Designing a minibinder against a DinB family protein

The target is a DinB family protein from Acidobacteriaceae.

Target sequence: MPDFDPVGTIEFFRERHRVESATTAKVLHAIPADMLSYRTHPNSPTAGTTAWTIVRCLEISNHLTSSDSTEVPRTNHPDHVALLAEFHHSAERLQQQLVAIDPTDWLKERKVTSSGIVILTQPLGQILWLFLFDGIHHRGQLSTYLRPMGAAVPSIYGPSADTTA

Starting minibinder: GMTREEKIAAAEEELKQLKELLPKAKVAAANPDNPNVHFDKFIYKSSKQWIEKVKAEIARLKS

Predicted structure:
């Protein structure tokens, strides 16, 4: 009998995703509503583009729980209120879908396309882990934008200078 | 079915199309003003990998 599942269990992923999404929400909420066009350097993406990429990876993850393939939504970010609403909706929906899916689907291949080009072909669990790590990476990038925007940096992995002041 | 020569011709056409795509994907993936820059980085990486696979298939069919 096989003794391991190389992508772990749905339940382990779901709990990690729930915890990390709550932390990501803190960073997204900290972005000032009128600062989505901010970037730290001309060669850096804007806060809005970075935040929206987190949401779009959640949308892709949601689609893949019920479909063999999905196309990247090549959309621009909405305003801050709508962006936050889409984040919370998509994160909660993924939590619900992961309870409902057939456990055998966790290891089945899924496909992501962008502009008709296949960009990922991997087991469902592997794609979801990739996008969770991607979201954490982008959350980290956004947190470095916050002080230059005039916003407080929330506690992510312990107190920050802003939470102790 | 397709003959060996038809498979080679189809693969060579796919390779040509990928090689035409790759520089456009590279520009899009490096452009911070591109709202889809993150996903275009995946297109660039995926296209590079696919080019190598198609080259290997052509070599296999010709061997």

Every structure and binding outcome described here is a computed prediction, and none has been measured.

In the N36Q variant, predicted recognition of the target improves over the starting design. Asn36, in the loop before the binder's second helix, hydrogen bonds to target Arg56 and rests against Arg74. Glutamine keeps the Arg74 contact and trades the Arg56 bond for bonds to Asn76 and the backbone of Arg74 and Thr75. Its extra methylene probably lets the amide reach this target loop. Elsewhere, binder Gln17 and Leu18 settle onto target Ile117 and binder Val37 onto Pro45, while two hydrogen bonds disappear, from the binder's Pro35 backbone to Arg56 and from its His38 to Asp134. This variant becomes the parent sequence.

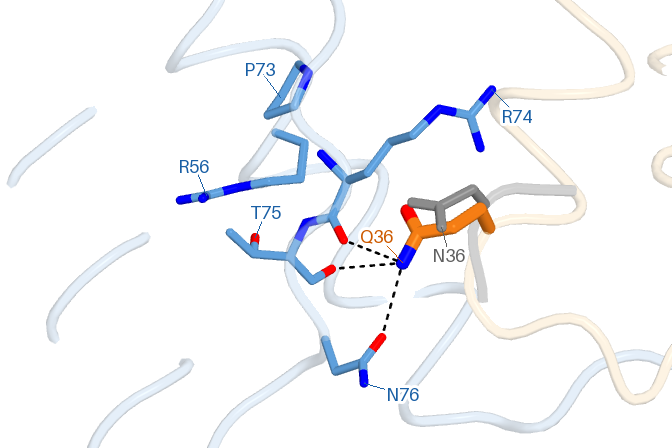
N36Q beside target Arg56 and Pro73 through Asn76, with the old side chain in gray, the new one in orange and target residues in blue. The close-ups each come from a single predicted structure, whose polar contacts are dashed; the text follows the consensus of the predictions, so the two can differ.

The computed verdict on L21F is detrimental. Leu21, in the binder's first helix, lies against target Ile117, and phenylalanine touches both Ile117 and Ile119. However, binder Gln17 and Leu18 lose Ile117, and Trp50 loses target Val118. The ring may hold its neighbors away from this strand, so Leu21 stays.

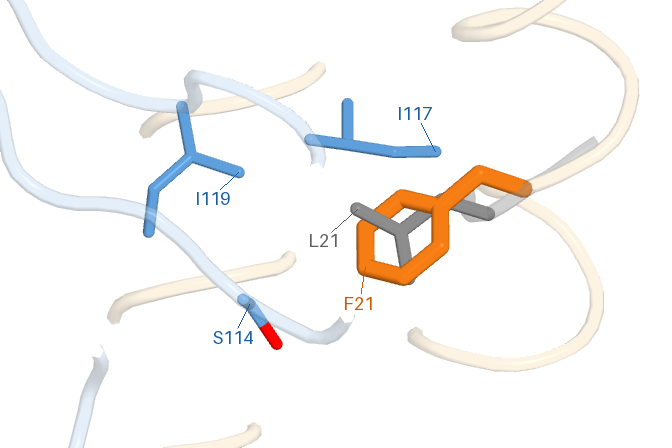
L21F with target Ser114, Ile117 and Ile119.

The F42Y change sharply decreases the binder's predicted affinity. Phe42, in the second helix, sits against the target's hydrophobic Ile119, Leu130 and Phe131. Tyrosine keeps all three and adds a hydrogen bond to Asp134, but the same binder contacts with Ile117 and Val118 are lost as with L21F. A hydroxyl seems hard to accommodate here, even with a partner available.

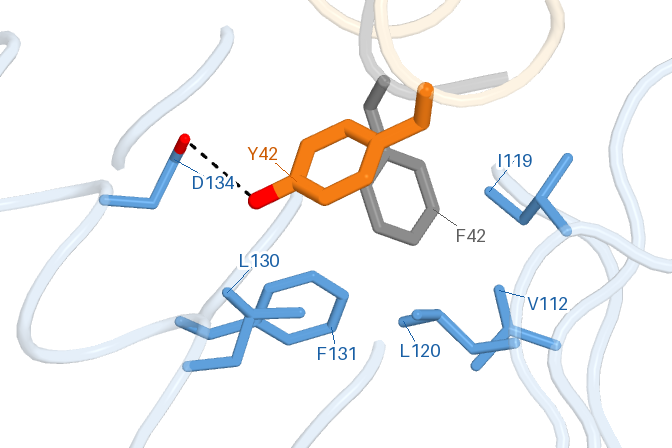
F42Y among target Ile119, Leu130, Phe131 and Asp134.

With V37A, modelled recognition is much poorer than in the parent sequence. Val37, at the start of the second helix, leans on target Pro45, whereas alanine makes no lasting contact. The binder shifts, recovering the two hydrogen bonds that N36Q removed and bringing its Ile43 to target Ile117. Meanwhile, its Gln17 and Leu18 leave Ile117 and its Pro35 leaves Asn76. Valine's small contact may help position the whole binder.

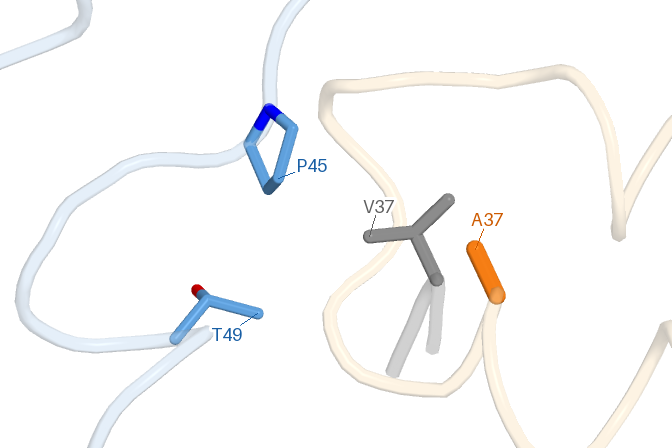
V37A near target Pro45 and Thr49.

I43M comes out as strongly detrimental in the prediction. At this position in the second helix, isoleucine and methionine both touch target Val72, Ser114 and Ile119, so the contacts do not explain the drop. The stiffer, branched isoleucine may simply fit better.

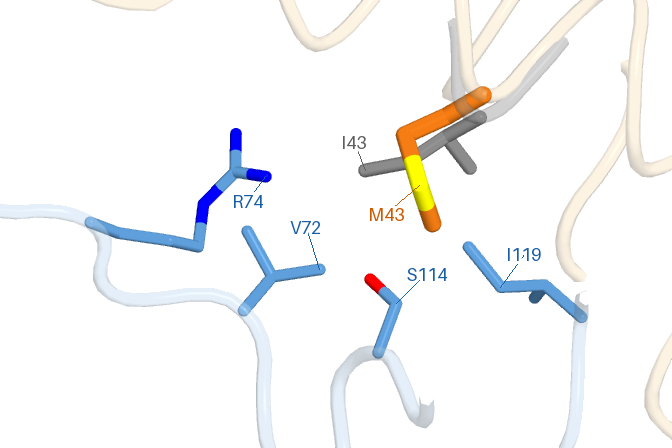
I43M with target Val72, Ser114 and Ile119.

The F42L change greatly reduces expected affinity. Leucine still reaches target Leu130 and Phe131 but loses Ile119. Binder Gln36 also gives up its bond to the Arg74 backbone, and Trp50 loses Val118. Being hydrophobic is apparently not enough, as the smaller side chain fails to span the patch that phenylalanine covers.

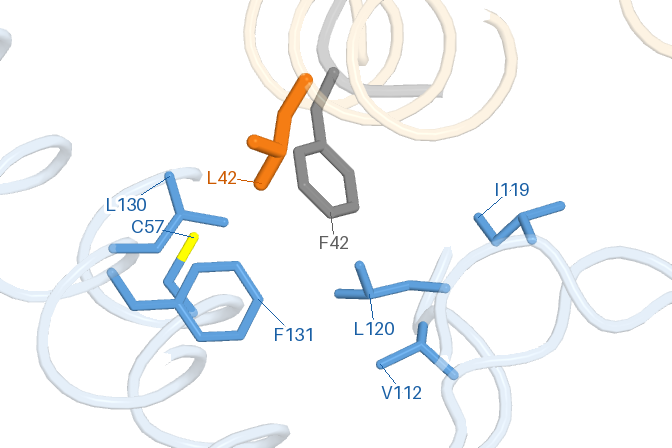
F42L among target Ile119, Leu120, Leu130 and Phe131.

In the L18Q variant, predicted recognition falls far below that of the parent sequence. Leu18, in the first helix, packs against target Ile117, while the polar glutamine finds no steady partner. Binder Gln17 and Leu21 also lose Ile117, and Gln36 loses its bond to Asn76, although the Pro35 and His38 hydrogen bonds return. Leu18 likely anchors this helix to the hydrophobic strand.

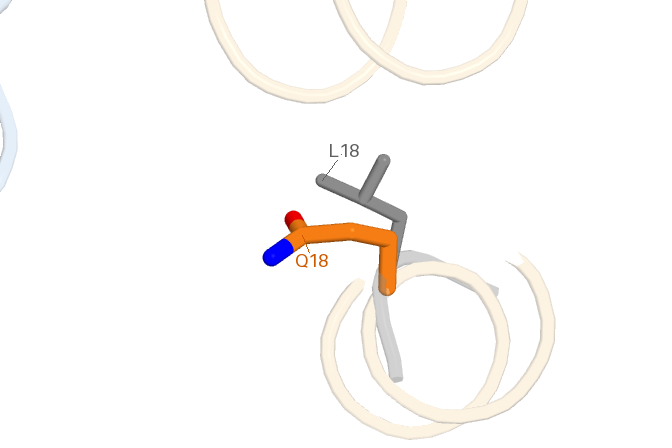
L18Q with the old binder laid onto the new pose and no target residue close enough to draw.

The computed verdict on Q36R is strongly detrimental. Binder Gln36 hydrogen bonds along the target loop from Arg74 to Asn76, but the arginine variant cannot be placed reliably, so its contacts are unknown. A longer, positively charged side chain plausibly suits a site near target Arg56 and Arg74 less well than either neutral amide.

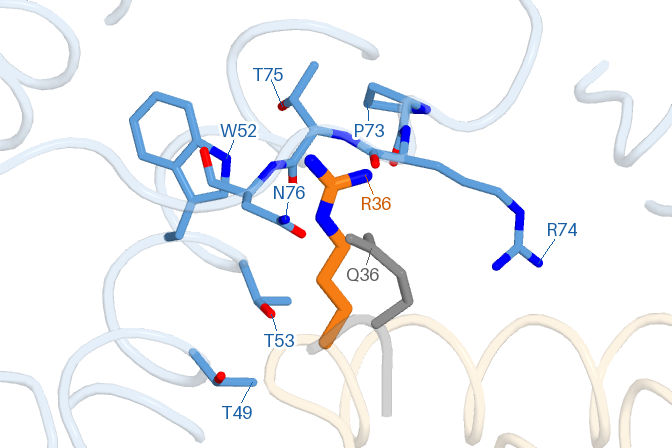
Q36R laid onto the earlier design's pose, near target Trp52, Thr53 and Pro73 through Asn76.

The F42R change lowers predicted affinity by a wide margin. Arginine forms a salt bridge with target Asp134 and keeps Leu130, but abandons Ile119 and Phe131. Binder Trp50 also loses Val118 and Ile119. As with tyrosine, a polar link to Asp134 does not appear to make up for disturbed hydrophobic packing.

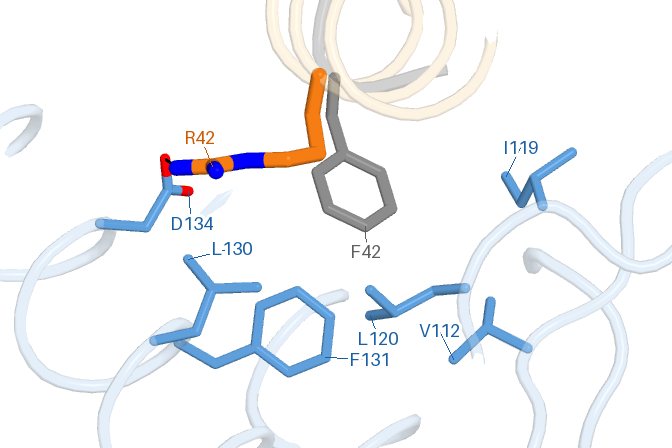
F42R among target Ile119, Leu130, Phe131 and Asp134.

With N34F, modelled recognition is far poorer than in the parent sequence. Asn34, in the binder's loop, only grazes target Thr49, and the phenylalanine variant has no dependable pose. So faint a contact does not explain the loss. Asparagine often stabilizes turns, and it may be shaping the loop that presents Gln36.

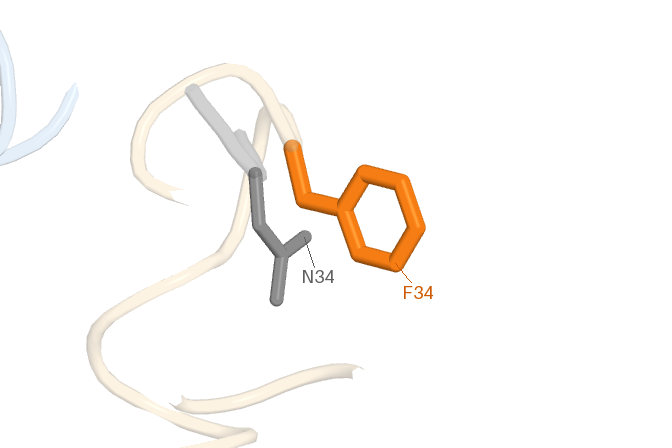
N34F, with no target residue close enough to draw.

V37W is predicted to be highly detrimental. Tryptophan keeps valine's contact with target Pro45 and adds Thr49. Yet binder His38 loses Pro45, Gln36 loses its bond to Asn76, and Gln17 leaves Ile117, while the Pro35 and His38 hydrogen bonds reappear once more. Together with V37A, this suggests a site that needs a medium-sized side chain.

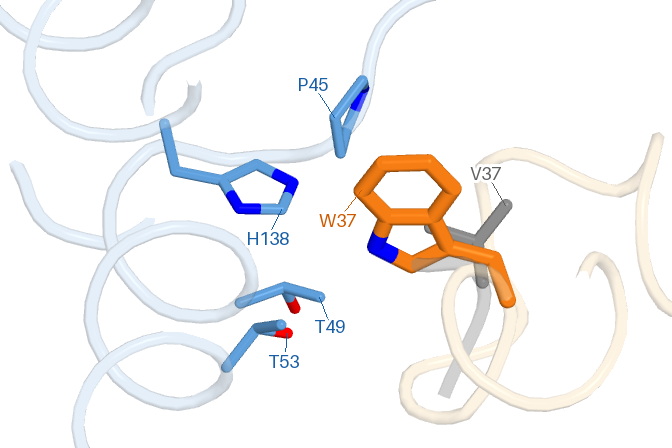
V37W with target Pro45, Thr49, Thr53 and His138.

The F39M change increases the binder's predicted affinity. Phe39, in the second helix, touches target Thr53, Arg56, Cys57, Ile60, Val72 and Pro73. Methionine keeps only Arg56, Ile60 and Val72, and binder Phe42 gains a contact with Val112. A slimmer, flexible hydrophobic chain may let the helix seat more comfortably despite touching less. The parent sequence is now N36Q/F39M.

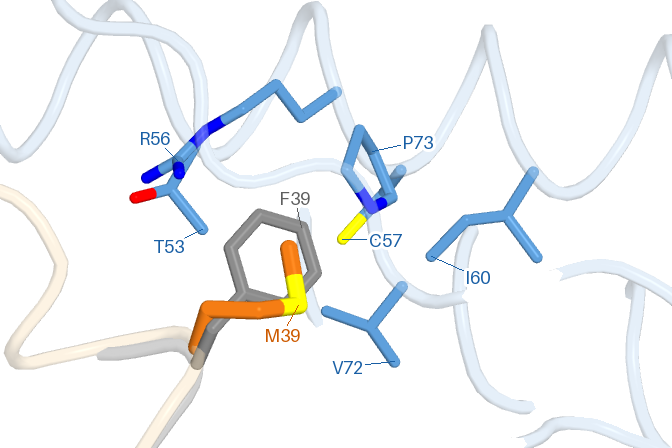
F39M among target Thr53, Arg56, Cys57, Ile60, Val72 and Pro73.

In the W50M variant, computed recognition is better than in the parent sequence. Trp50, farther along the second helix, lies across target Val118, Ile119 and Thr121. Methionine touches only Ile119, and binder Lys53 gains a hydrogen bond to the Thr121 backbone. Removing the bulky ring may give the lysine access to the strand. The parent sequence becomes N36Q/F39M/W50M.

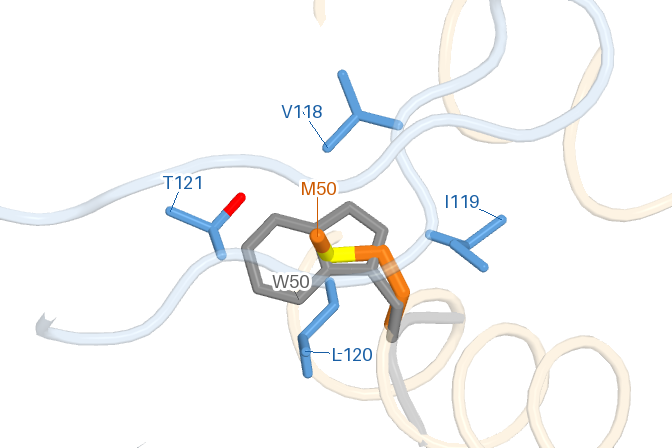
W50M beside target Val118 through Thr121.

Made on this parent sequence, F42Y is predicted to be detrimental, though less severely than before. Binder Phe42 now packs against target Ile119, Leu120, Leu130 and Phe131. Tyrosine only brushes Ile119, Leu120 and Phe131, and binder Leu18 loses Ile119. The hydroxyl again seems to disturb the fit.

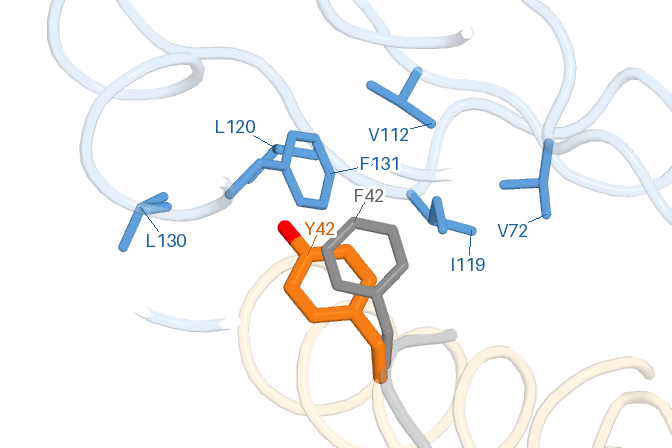
F42Y among target Ile119, Leu120, Leu130 and Phe131.

The D40W change causes a large drop in expected affinity. Asp40, in the second helix, forms a salt bridge with target Arg74, and with tryptophan there the binder has no trustworthy placement. Both the lost charge and the added bulk could contribute, and this variant cannot separate them.

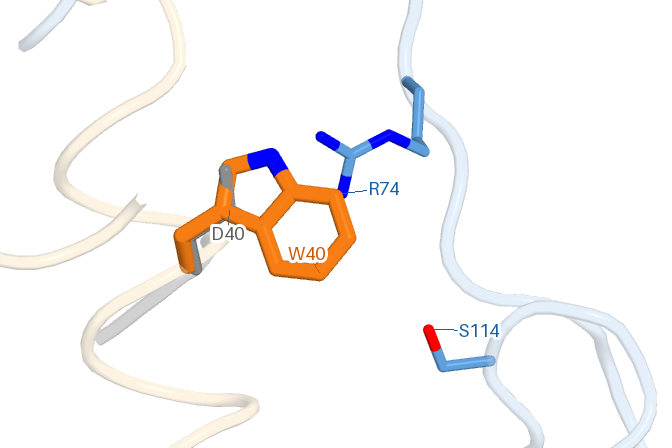
D40W laid onto the earlier design's pose, near target Arg74 and Ser114.

With K53Q, predicted recognition is about equal to that of the parent sequence. Lys53, in the second helix, hydrogen bonds to the backbone of target Thr121, which glutamine only skims. The bond therefore seems dispensable and is unlikely to account alone for the gain from W50M. The parent sequence keeps lysine.

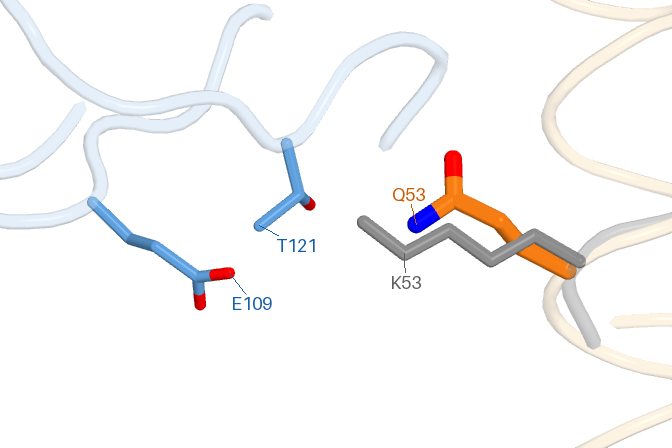
K53Q near target Glu109 and Thr121.

The computed verdict on E14Q is inconsequential. Glu14, in the first helix, has little contact with target Val118. Glutamine, whose amide can donate a hydrogen bond, makes one to the Val118 backbone, while binder Phe42 loses target Leu130. The effects may cancel or may both be small, and the change is not carried forward.

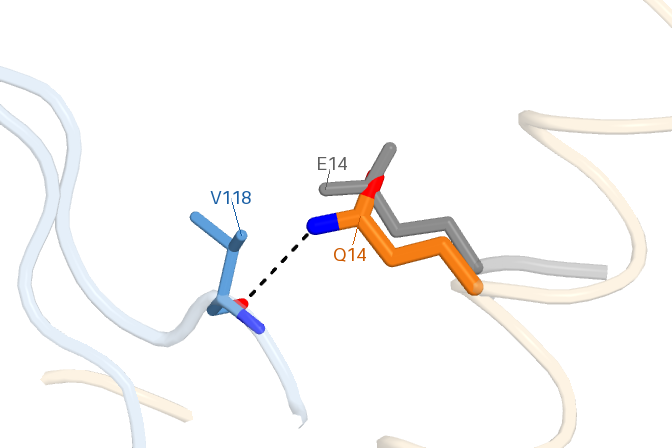
E14Q beside target Val118.

The best design overall is N36Q/F39M/W50M, which is predicted to bind far better than the starting minibinder and has a confidently modelled interface.

Final sequence: GMTREEKIAAAEEELKQLKELLPKAKVAAANPDNPQVHMDKFIYKSSKQMIEKVKAEIARLKS

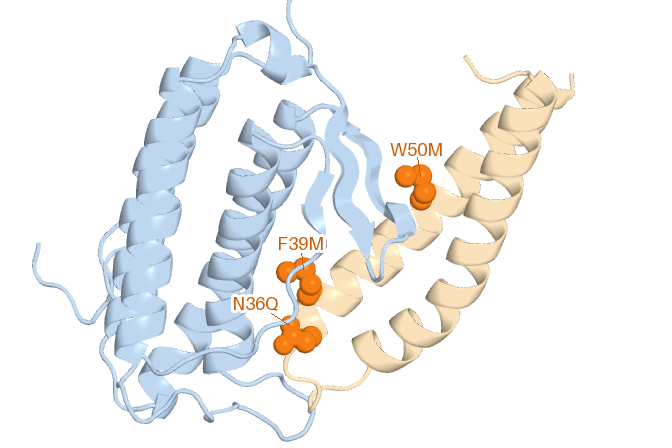
The final complex, with the target in pale blue, the binder in pale orange and the side chains that differ from the start as orange spheres.

Against this target, the predictions favor closely fitted hydrophobic side chains. Binder Leu18 and Leu21 cover target Ile117, Phe42 spans Ile119, Leu120, Leu130 and Phe131, and the branched Ile43 meets Val72, Ser114 and Ile119. Valine suits binder position 37, beside target Pro45. Methionine does better than the original aromatic rings at position 39, against Ile60 and Val72, and at position 50, against Ile119.

On the polar side, the predictions favor a neutral glutamine at binder position 36 for the target's Arg74 to Asn76 loop, along with keeping Asp40 opposite Arg74 and Asn34 in the binder's loop. Binder Pro32, Asp33 and His38 also hold contacts, with target Asn43 and Ser44, Arg39, and Thr50 and His138 respectively, but were never varied. Positions 14 and 53 tolerate glutamine.

The changes to avoid, by these predictions, are large rings at binder positions 21, 34, 37 and 40, arginine at 36, polar groups at 18 or 42, smaller side chains at 37 or 42, and methionine at 43. Extra contacts are a poor guide by themselves, since no variant that gains a bond to target Asp134 improves the predicted binding.